The target is a tail assembly protein, with the sequence: MTDEPRIYMRHARALGYCSRGSERLAERVGITYQQFLQEGYPVSLAMQSDNPLLRRAAELALDEWNKENGNG

The starting binder is a nanobody, numbered sequentially along its chain: EVQLVESGGGLVQPGRSLTLSCAASGFDFDDKAIGWYRQAPGKQRELVAAIDDFISVYADSVKGRFTISRDNAKNSIYLQMNSLRPEDTALYYCALWLPIGDSTPGRYHIYWGQGTQVTVSS

Predicted complex (target, then binder):
């Protein structure tokens, strides 16, 4: 569970979200902004969402994770 | 009651442009994700573009050619489709994502329009 990829603030910013936009995104998935900043949000849950904006953030996070873990 | 009404589809030649419109009613338009899906014969429905209050996203196959925009005063979104190709032929659906309940993580109820046909052919 702790070894799964997670969406962090840097991924939201890469899509163009400002801090207020990121706060709204966190609220919509049921976590506080502080929880998002500290813990991020699991890619696995985001990929189950029908929200396409959340899914795009998850794709960025997954791509980053794969590069960092020597995907081959 | 949520209603989504698409318009603007038609038959066009390759290389031409079309603008699709989706008029939305029955919900608070602020703070909502809304966008366009398409489905070609024999294929699965795929996302084309989506927009919320902050950003827009696009399928790779349409990036650079299609632009989604939003007019909150008219409760409408638009899809400007330039440089159309035969591969863009599909039934285009307006879609709205509403959260289920106040704090259900990652769960959305999707509302669909009836679709508008775009046919790109010589």
């Amino acid at each position: 569970m702790t070894d799964e990829p997670r969406i962090y603030m840097r991924h939201a910013r890469a899509l163009g979200y400002c801090s207020r936009g990121s706060e709204r995104l966190a609220e919509r998935v049921g976590i506080t902004y502080q929880q998002f900043l500290q813990e991020g949000y699991p890619v696995s849950l985001a990929m189950q969402s029908d929200n396409p904006l959340l899914r795009r953030a998850a794709e960025l996070a997954l791509d980053e994770w794969n590069k960092e873990n020597g995907n081959g | 009651e949520v209603q989504l009404v698409e318009s603007g589809g038609g038959l066009v030649q390759p290389g031409r442009s079309l603008t699709l419109s989706c008029a939305a009613s029955g919900f608070d338009f602020d703070d909502k994700a809304i966008g366009w899906y398409r489905q070609a014969p024999g294929k699965q429905r795929e996302l084309v573009a989506a927009i919320d209050d902050f950003i827009s996203v696009y399928a790779d196959s349409v990036k650079g050619r299609f632009t989604i925009s939003r007019d909150n005063a008219k409760n409408s979104i638009y899809l400007q489709m330039n440089s159309l190709r035969p591969e863009d032929t599909a039934l285009y659906y307006c879609a709205l994502w509403l959260p289920i309940g106040d704090s259900t993580p990652g769960r959305y109820h999707i509302y669909w329009g009836q679709g508008t046909q775009v046919t790109v052919s010589s």

All structures and outcomes described here are computed predictions, and none has been confirmed by experiment.

The first variant changes valine 57 to alanine in the binder's CDR2, where the valine rests against the target's Leu53 and Arg56. Predicted binding is essentially unchanged. Ala57 keeps Arg56 and trades Leu53 for the target's Tyr17, while the binder's Asp52 and Phe54 lose their hold on that tyrosine and its Asp53 gains a salt bridge to target Arg24. Gains and losses may cancel, and the starting sequence remains the working design.

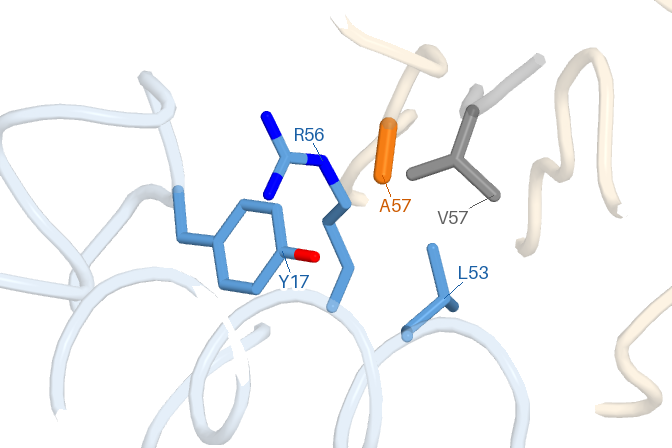
Valine 57 to alanine, with the old side chain in gray, the new one in orange, and the target's Tyr17, Leu53 and Arg56 in blue. Each close-up shows one of several predicted models, with close polar atoms joined by dashes; only those that persist from model to model count as bonds in the text.

In CDR3, the next mutation is tryptophan 97 to arginine. The tryptophan lies against the target's Asp50 and Pro52 and hydrogen-bonds to the backbone of that aspartate. The modelled interaction gets weaker. No reliable binding geometry emerges for this variant, so its contacts are unknown, but a flexible, charged chain is probably a poor substitute for a broad ring against proline.

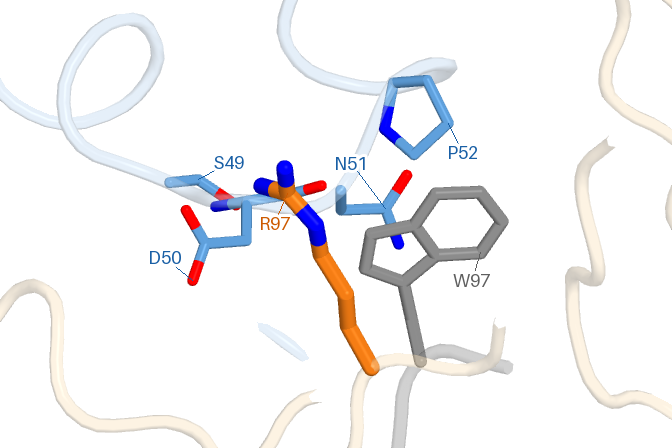
Tryptophan 97 to arginine, overlaid on the working design's pose beside target residues Ser49 to Pro52.

Phenylalanine 54 to tyrosine adds a hydroxyl to a CDR2 ring that touches the target's Tyr17, Cys18, Arg20, Gly21 and Arg24. The mutation is predicted to be harmless, though it brings no gain and is not kept. Tyr54 retains all of these partners except Cys18, which suggests that the shared aromatic ring does most of the work against this helix.

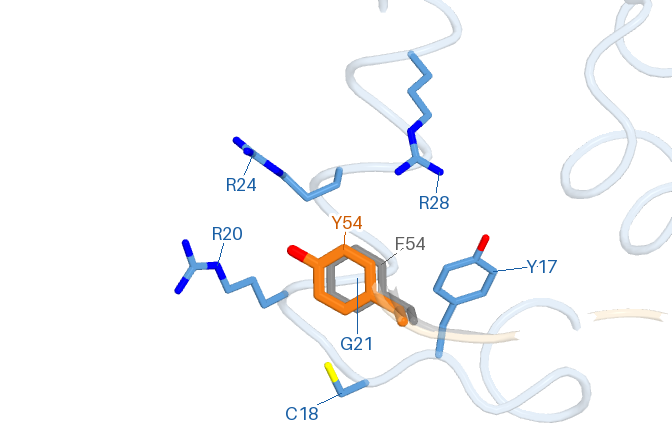
Phenylalanine 54 to tyrosine, with the target's Tyr17, Cys18, Arg20, Gly21 and Arg24.

Alanine 50 to tryptophan enlarges a CDR2 side chain whose methyl group meets the target's Pro52. Predicted affinity decreases sharply. The variant cannot be placed on the target with any certainty. A plausible explanation is that the alanine occupies a tight space with no room for an indole ring.

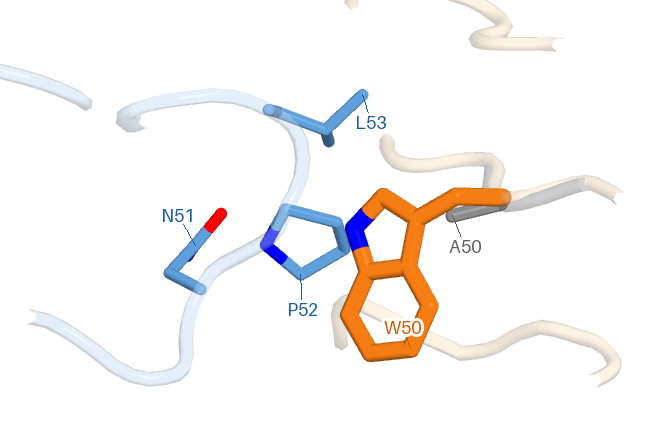
Alanine 50 to tryptophan, superimposed on the working design's pose near the target's Asn51, Pro52 and Leu53.

The mutation proline 99 to arginine alters a CDR3 residue that only grazes the target's Arg28. The modelled interaction stays about as strong as before. Arg99 hydrogen-bonds to the backbone of target Glu27, and the binder's Tyr108 gains a bond to the Arg28 backbone while losing its packing against target Asn51. The new bonds may do little more than replace bonds to water, and the proline stays.

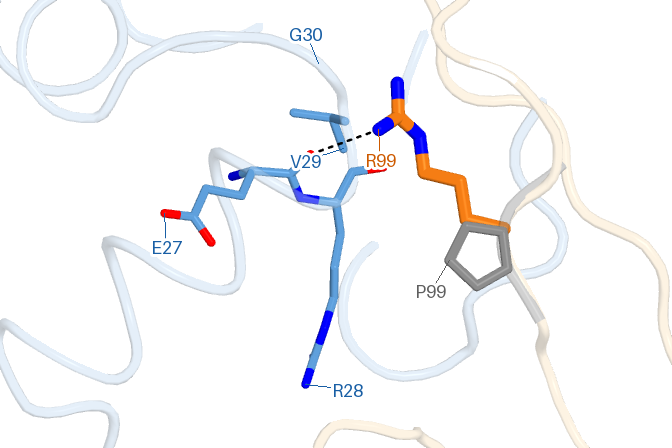
Proline 99 to arginine, beside the target's Glu27, Arg28, Val29 and Gly30.

In CDR1, alanine 33 to isoleucine extends a side chain that scarcely reaches the target's Asn51 and Leu53. Predicted binding is improved. Ile33 packs against the target's Arg28, Asn51 and Pro52, and the backbone of binder Gly106 gains hydrogen bonds to target Ser49 and Asp50, although binder Asp52 lets go of Tyr17. The larger hydrophobic group probably fills space that alanine leaves empty. This variant becomes the working design.

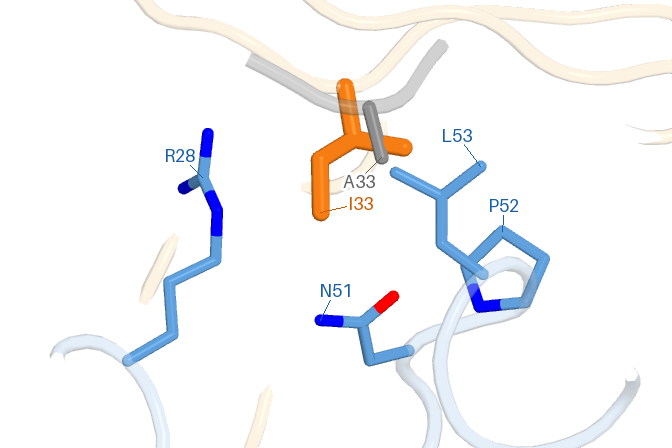
Alanine 33 to isoleucine, among the target's Arg28, Asn51, Pro52 and Leu53.

At the same position, isoleucine 33 to threonine puts a smaller, polar residue in place of the one touching the target's Arg28, Asn51 and Pro52. This is predicted to destabilize the complex. Thr33 reaches only Pro52, and a salt bridge between binder Asp52 and target Arg28 disappears. Both side chains branch at the beta carbon, so branching alone seems insufficient without isoleucine's nonpolar reach.

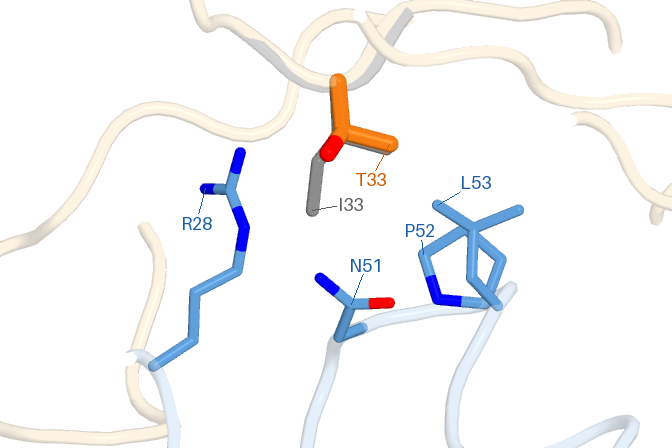
Isoleucine 33 to threonine, with the target's Arg28, Asn51, Pro52 and Leu53.

Alanine 50 to isoleucine returns to the binder's methyl group beside target Pro52. The modelled interaction gets much weaker. Ile50 still touches Pro52 and adds the target's Leu53, so the contacts alone do not explain the loss. Together with the tryptophan variant, the result suggests that extra bulk here keeps the surfaces from seating properly.

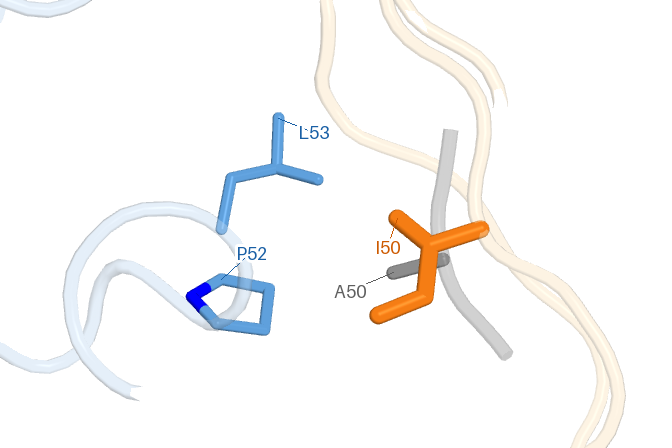
Alanine 50 to isoleucine, next to the target's Pro52 and Leu53.

Glycine 106 to isoleucine places a side chain on a CDR3 residue whose backbone hydrogen-bonds to the target's Ser49 and Asp50. Predicted affinity increases. The residue switches partners, packing against target Arg28 and forming a hydrogen bond from backbone to backbone with it, while binder Thr104 meets target Gly30. Isoleucine is less flexible than glycine and may settle the loop against the end of this helix. The mutation joins Ile33 in the working design.

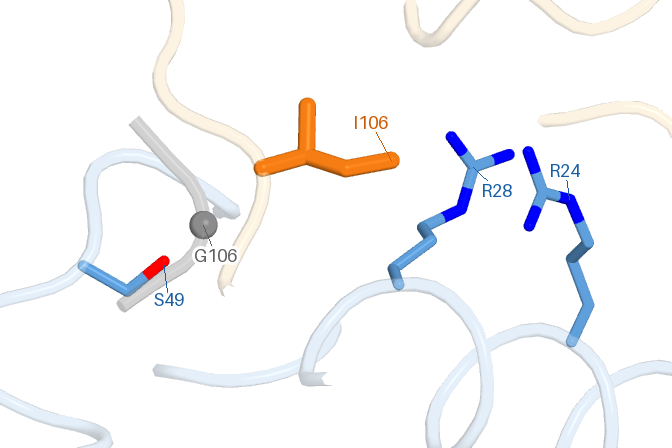
Glycine 106 to isoleucine, with the target's Arg24, Arg28 and Ser49.

Valine 57 to alanine is now made in this new background, where the valine contacts the target's Tyr17, Leu53 and Arg56. Here it is predicted to stabilize the complex. Ala57 keeps Tyr17 and Arg56 and gives up Leu53, with no new contact to account for the gain. Since the same mutation is neutral in the starting sequence, its effect appears to depend on how the rest of the binder sits. The working design now carries Ile33, Ala57 and Ile106.

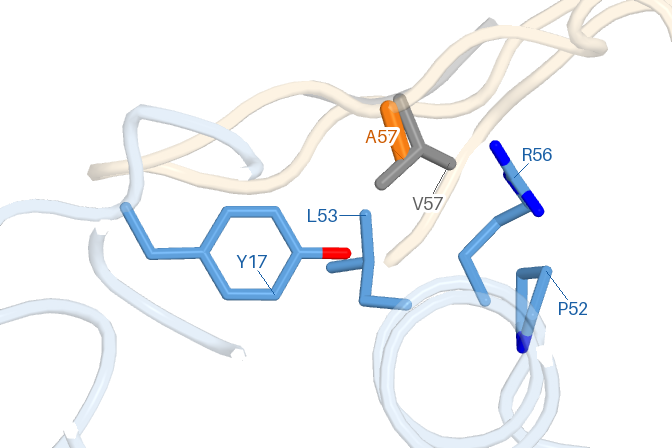
Valine 57 to alanine, with the target's Tyr17, Pro52, Leu53 and Arg56.

Tryptophan 97 to lysine replaces the binder ring that covers target Asp50 and Pro52 and bonds to the aspartate's backbone. Predicted binding is greatly reduced. Lys97 keeps the same partners and even the hydrogen bond, while target Leu53 loses binder Ile33 and gains binder Ala50. As both lysine and arginine fall short, the broad, rigid face of tryptophan probably matters more than a positive charge near the aspartate.

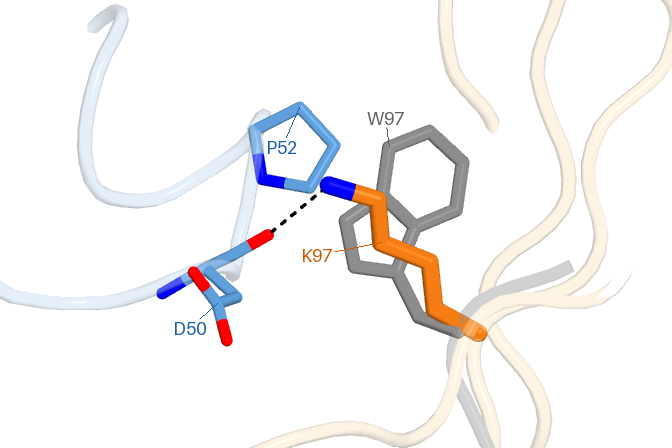
Tryptophan 97 to lysine, against the target's Asp50 and Pro52.

Next comes isoleucine 33 to proline. In the current working design, the isoleucine touches the target's Arg28, Asn51, Pro52 and Leu53. The change is predicted to be very harmful. Pro33 retains only Pro52, and nearby binder Asp31 loses its salt bridges to target Arg24 and Arg28. Like alanine and threonine, proline seems too short for this space, and its constrained backbone may also distort CDR1.

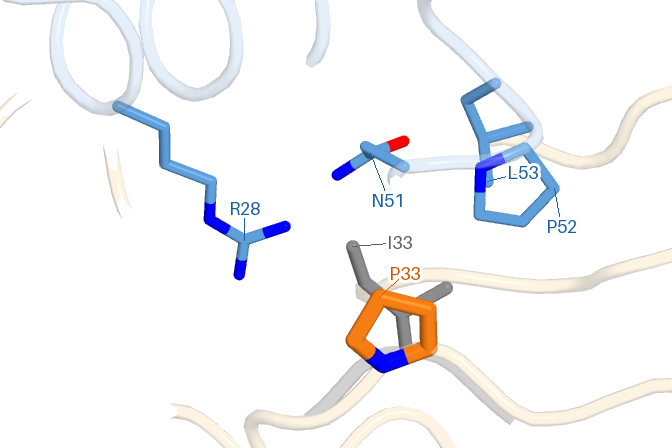
Isoleucine 33 to proline, among the target's Arg28, Asn51, Pro52 and Leu53.

Aspartate 52 to glutamine removes the charge from a CDR2 residue that forms a salt bridge with target Arg28 and leans on target Leu53. A large decrease in predicted affinity follows. Gln52 touches Arg28 without the salt bridge and hydrogen-bonds to target Asn51. Binder Asp53 picks up salt bridges to Arg24 and Arg28, but the binder's Asp31 loses Arg24 and its Ile33 loses Arg28 and Leu53. The longer, neutral chain probably both removes a well-placed charge and disturbs neighbouring packing.

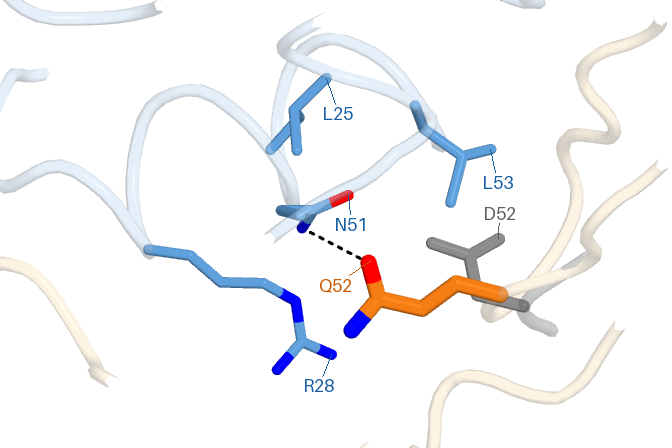
Aspartate 52 to glutamine, with the target's Leu25, Arg28, Asn51 and Leu53.

Serine 56 to arginine changes a CDR2 residue at the fringe of the target's Leu15, Tyr17 and Leu53. Predicted affinity holds roughly steady. The arginine makes the same marginal contacts, perhaps because its long chain points toward solvent. The working design keeps the serine.

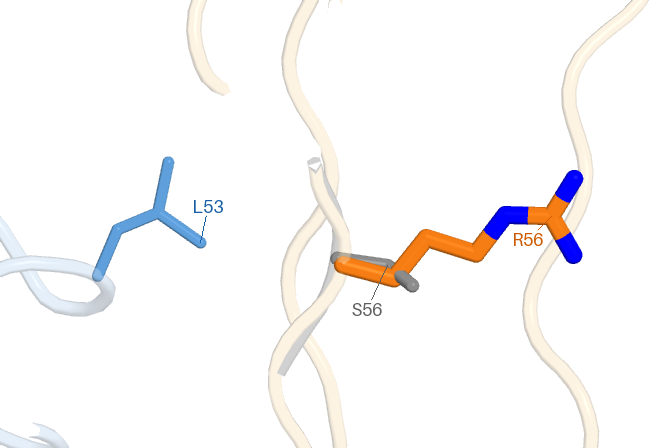
Serine 56 to arginine, near the target's Leu53.

One position earlier in the binder, isoleucine 55 to tryptophan replaces a side chain nestled among the target's Tyr17, Gly21, Leu25 and Leu53. The mutation is predicted to destabilize the complex severely. Trp55 gains a hydrogen bond to Tyr17 but no longer reaches Leu25, and binder Ala57 loses contact with Tyr17. A wide, flat ring apparently fits this hydrophobic patch less well than a compact aliphatic chain.

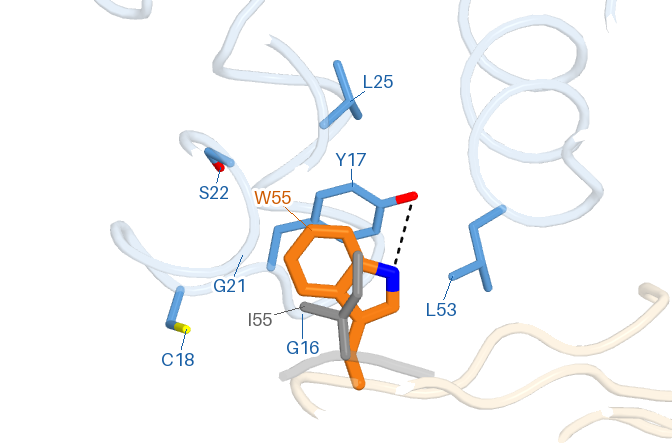
Isoleucine 55 to tryptophan, with target residues including Tyr17, Gly21, Leu25 and Leu53.

Aspartate 52 to threonine puts a short, neutral side chain at the binder position that pairs with target Arg28 and touches target Leu53. Predicted binding is reduced. Thr52 keeps Leu53 but cannot form the salt bridge, and a new hydrogen bond from binder Tyr108 to Arg28 does not appear to compensate. Two neutral replacements of different shape now point to the value of the negative charge.

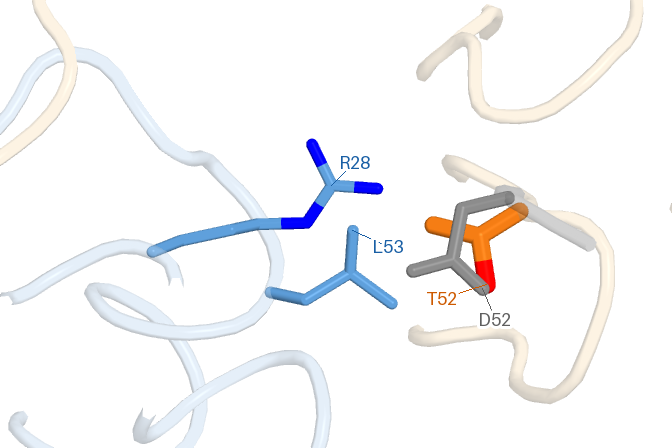
Aspartate 52 to threonine, beside the target's Arg28 and Leu53.

Serine 56 to valine revisits the binder residue that just brushes the target's Leu15, Tyr17 and Leu53. The modelled interaction weakens. Valine is equally peripheral, and binder Tyr108 gains a hydrogen bond to target Arg28, so the contacts offer no clear cause. Because arginine is tolerated here, size is an unlikely reason, but branching close to the backbone may strain the loop.

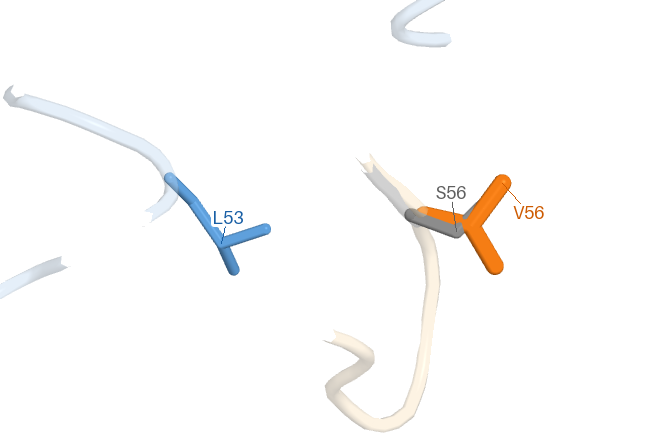
Serine 56 to valine, near the target's Leu53.

Threonine 104 to glutamate introduces a charge where CDR3 touches the target's Gly30. The predicted effect is about neutral, and the mutation is not carried forward. Glu104 has no lasting contact with the target. Binder Ile106 loses its backbone bond to Arg28 but gains one to target Ser49, along with packing against target Val29 and Gln48. The loop seems able to exchange one set of contacts for another of similar value.

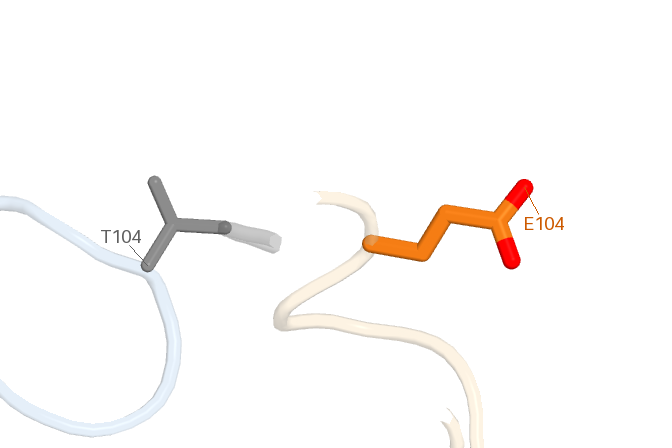
Threonine 104 to glutamate, with the earlier binder overlaid on the variant's pose and no target residue near enough to draw.

The best design overall combines alanine 33 to isoleucine, valine 57 to alanine and glycine 106 to isoleucine. Its predicted binding is greatly improved over the start, and its interface is modelled with confidence.

Its sequence is: EVQLVESGGGLVQPGRSLTLSCAASGFDFDDKIIGWYRQAPGKQRELVAAIDDFISAYADSVKGRFTISRDNAKNSIYLQMNSLRPEDTALYYCALWLPIGDSTPIRYHIYWGQGTQVTVSS

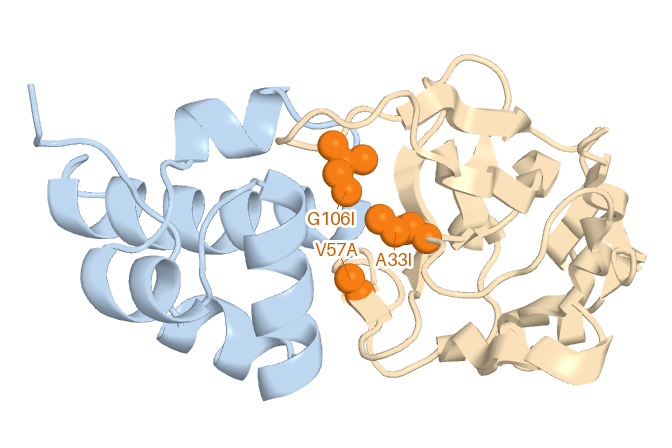
The final complex, with the target in pale blue, the binder in pale orange and the side chains that differ from the start as orange spheres.

For this target, the predictions favor closely fitted nonpolar packing around its stretch from Asp50 to Leu53. The binder supplies this with a broad aromatic ring at Trp97, aliphatic chains at Ile33 and Ile55, and a small residue at Ala50. Alanine is also preferred to valine at position 57 once Ile33 and Ile106 are present. Along the target helix bearing Arg24 and Arg28, the favored binder offers negative charge from Asp52, an aromatic ring at position 54, and Ile106 against Arg28. Binder Asp31 also pairs with both arginines in the model, though no variant tests it directly.

Binder positions 99 and 104 each tolerate the charged residue tried there, and position 56 accepts arginine but not valine. The predictions argue against bulk at position 50, tryptophan at 55, shorter side chains at 33, neutral residues at 52 and flexible positive chains at 97. Throughout, they appear to reward a side chain's fit and the placement of its charge more than added contacts alone.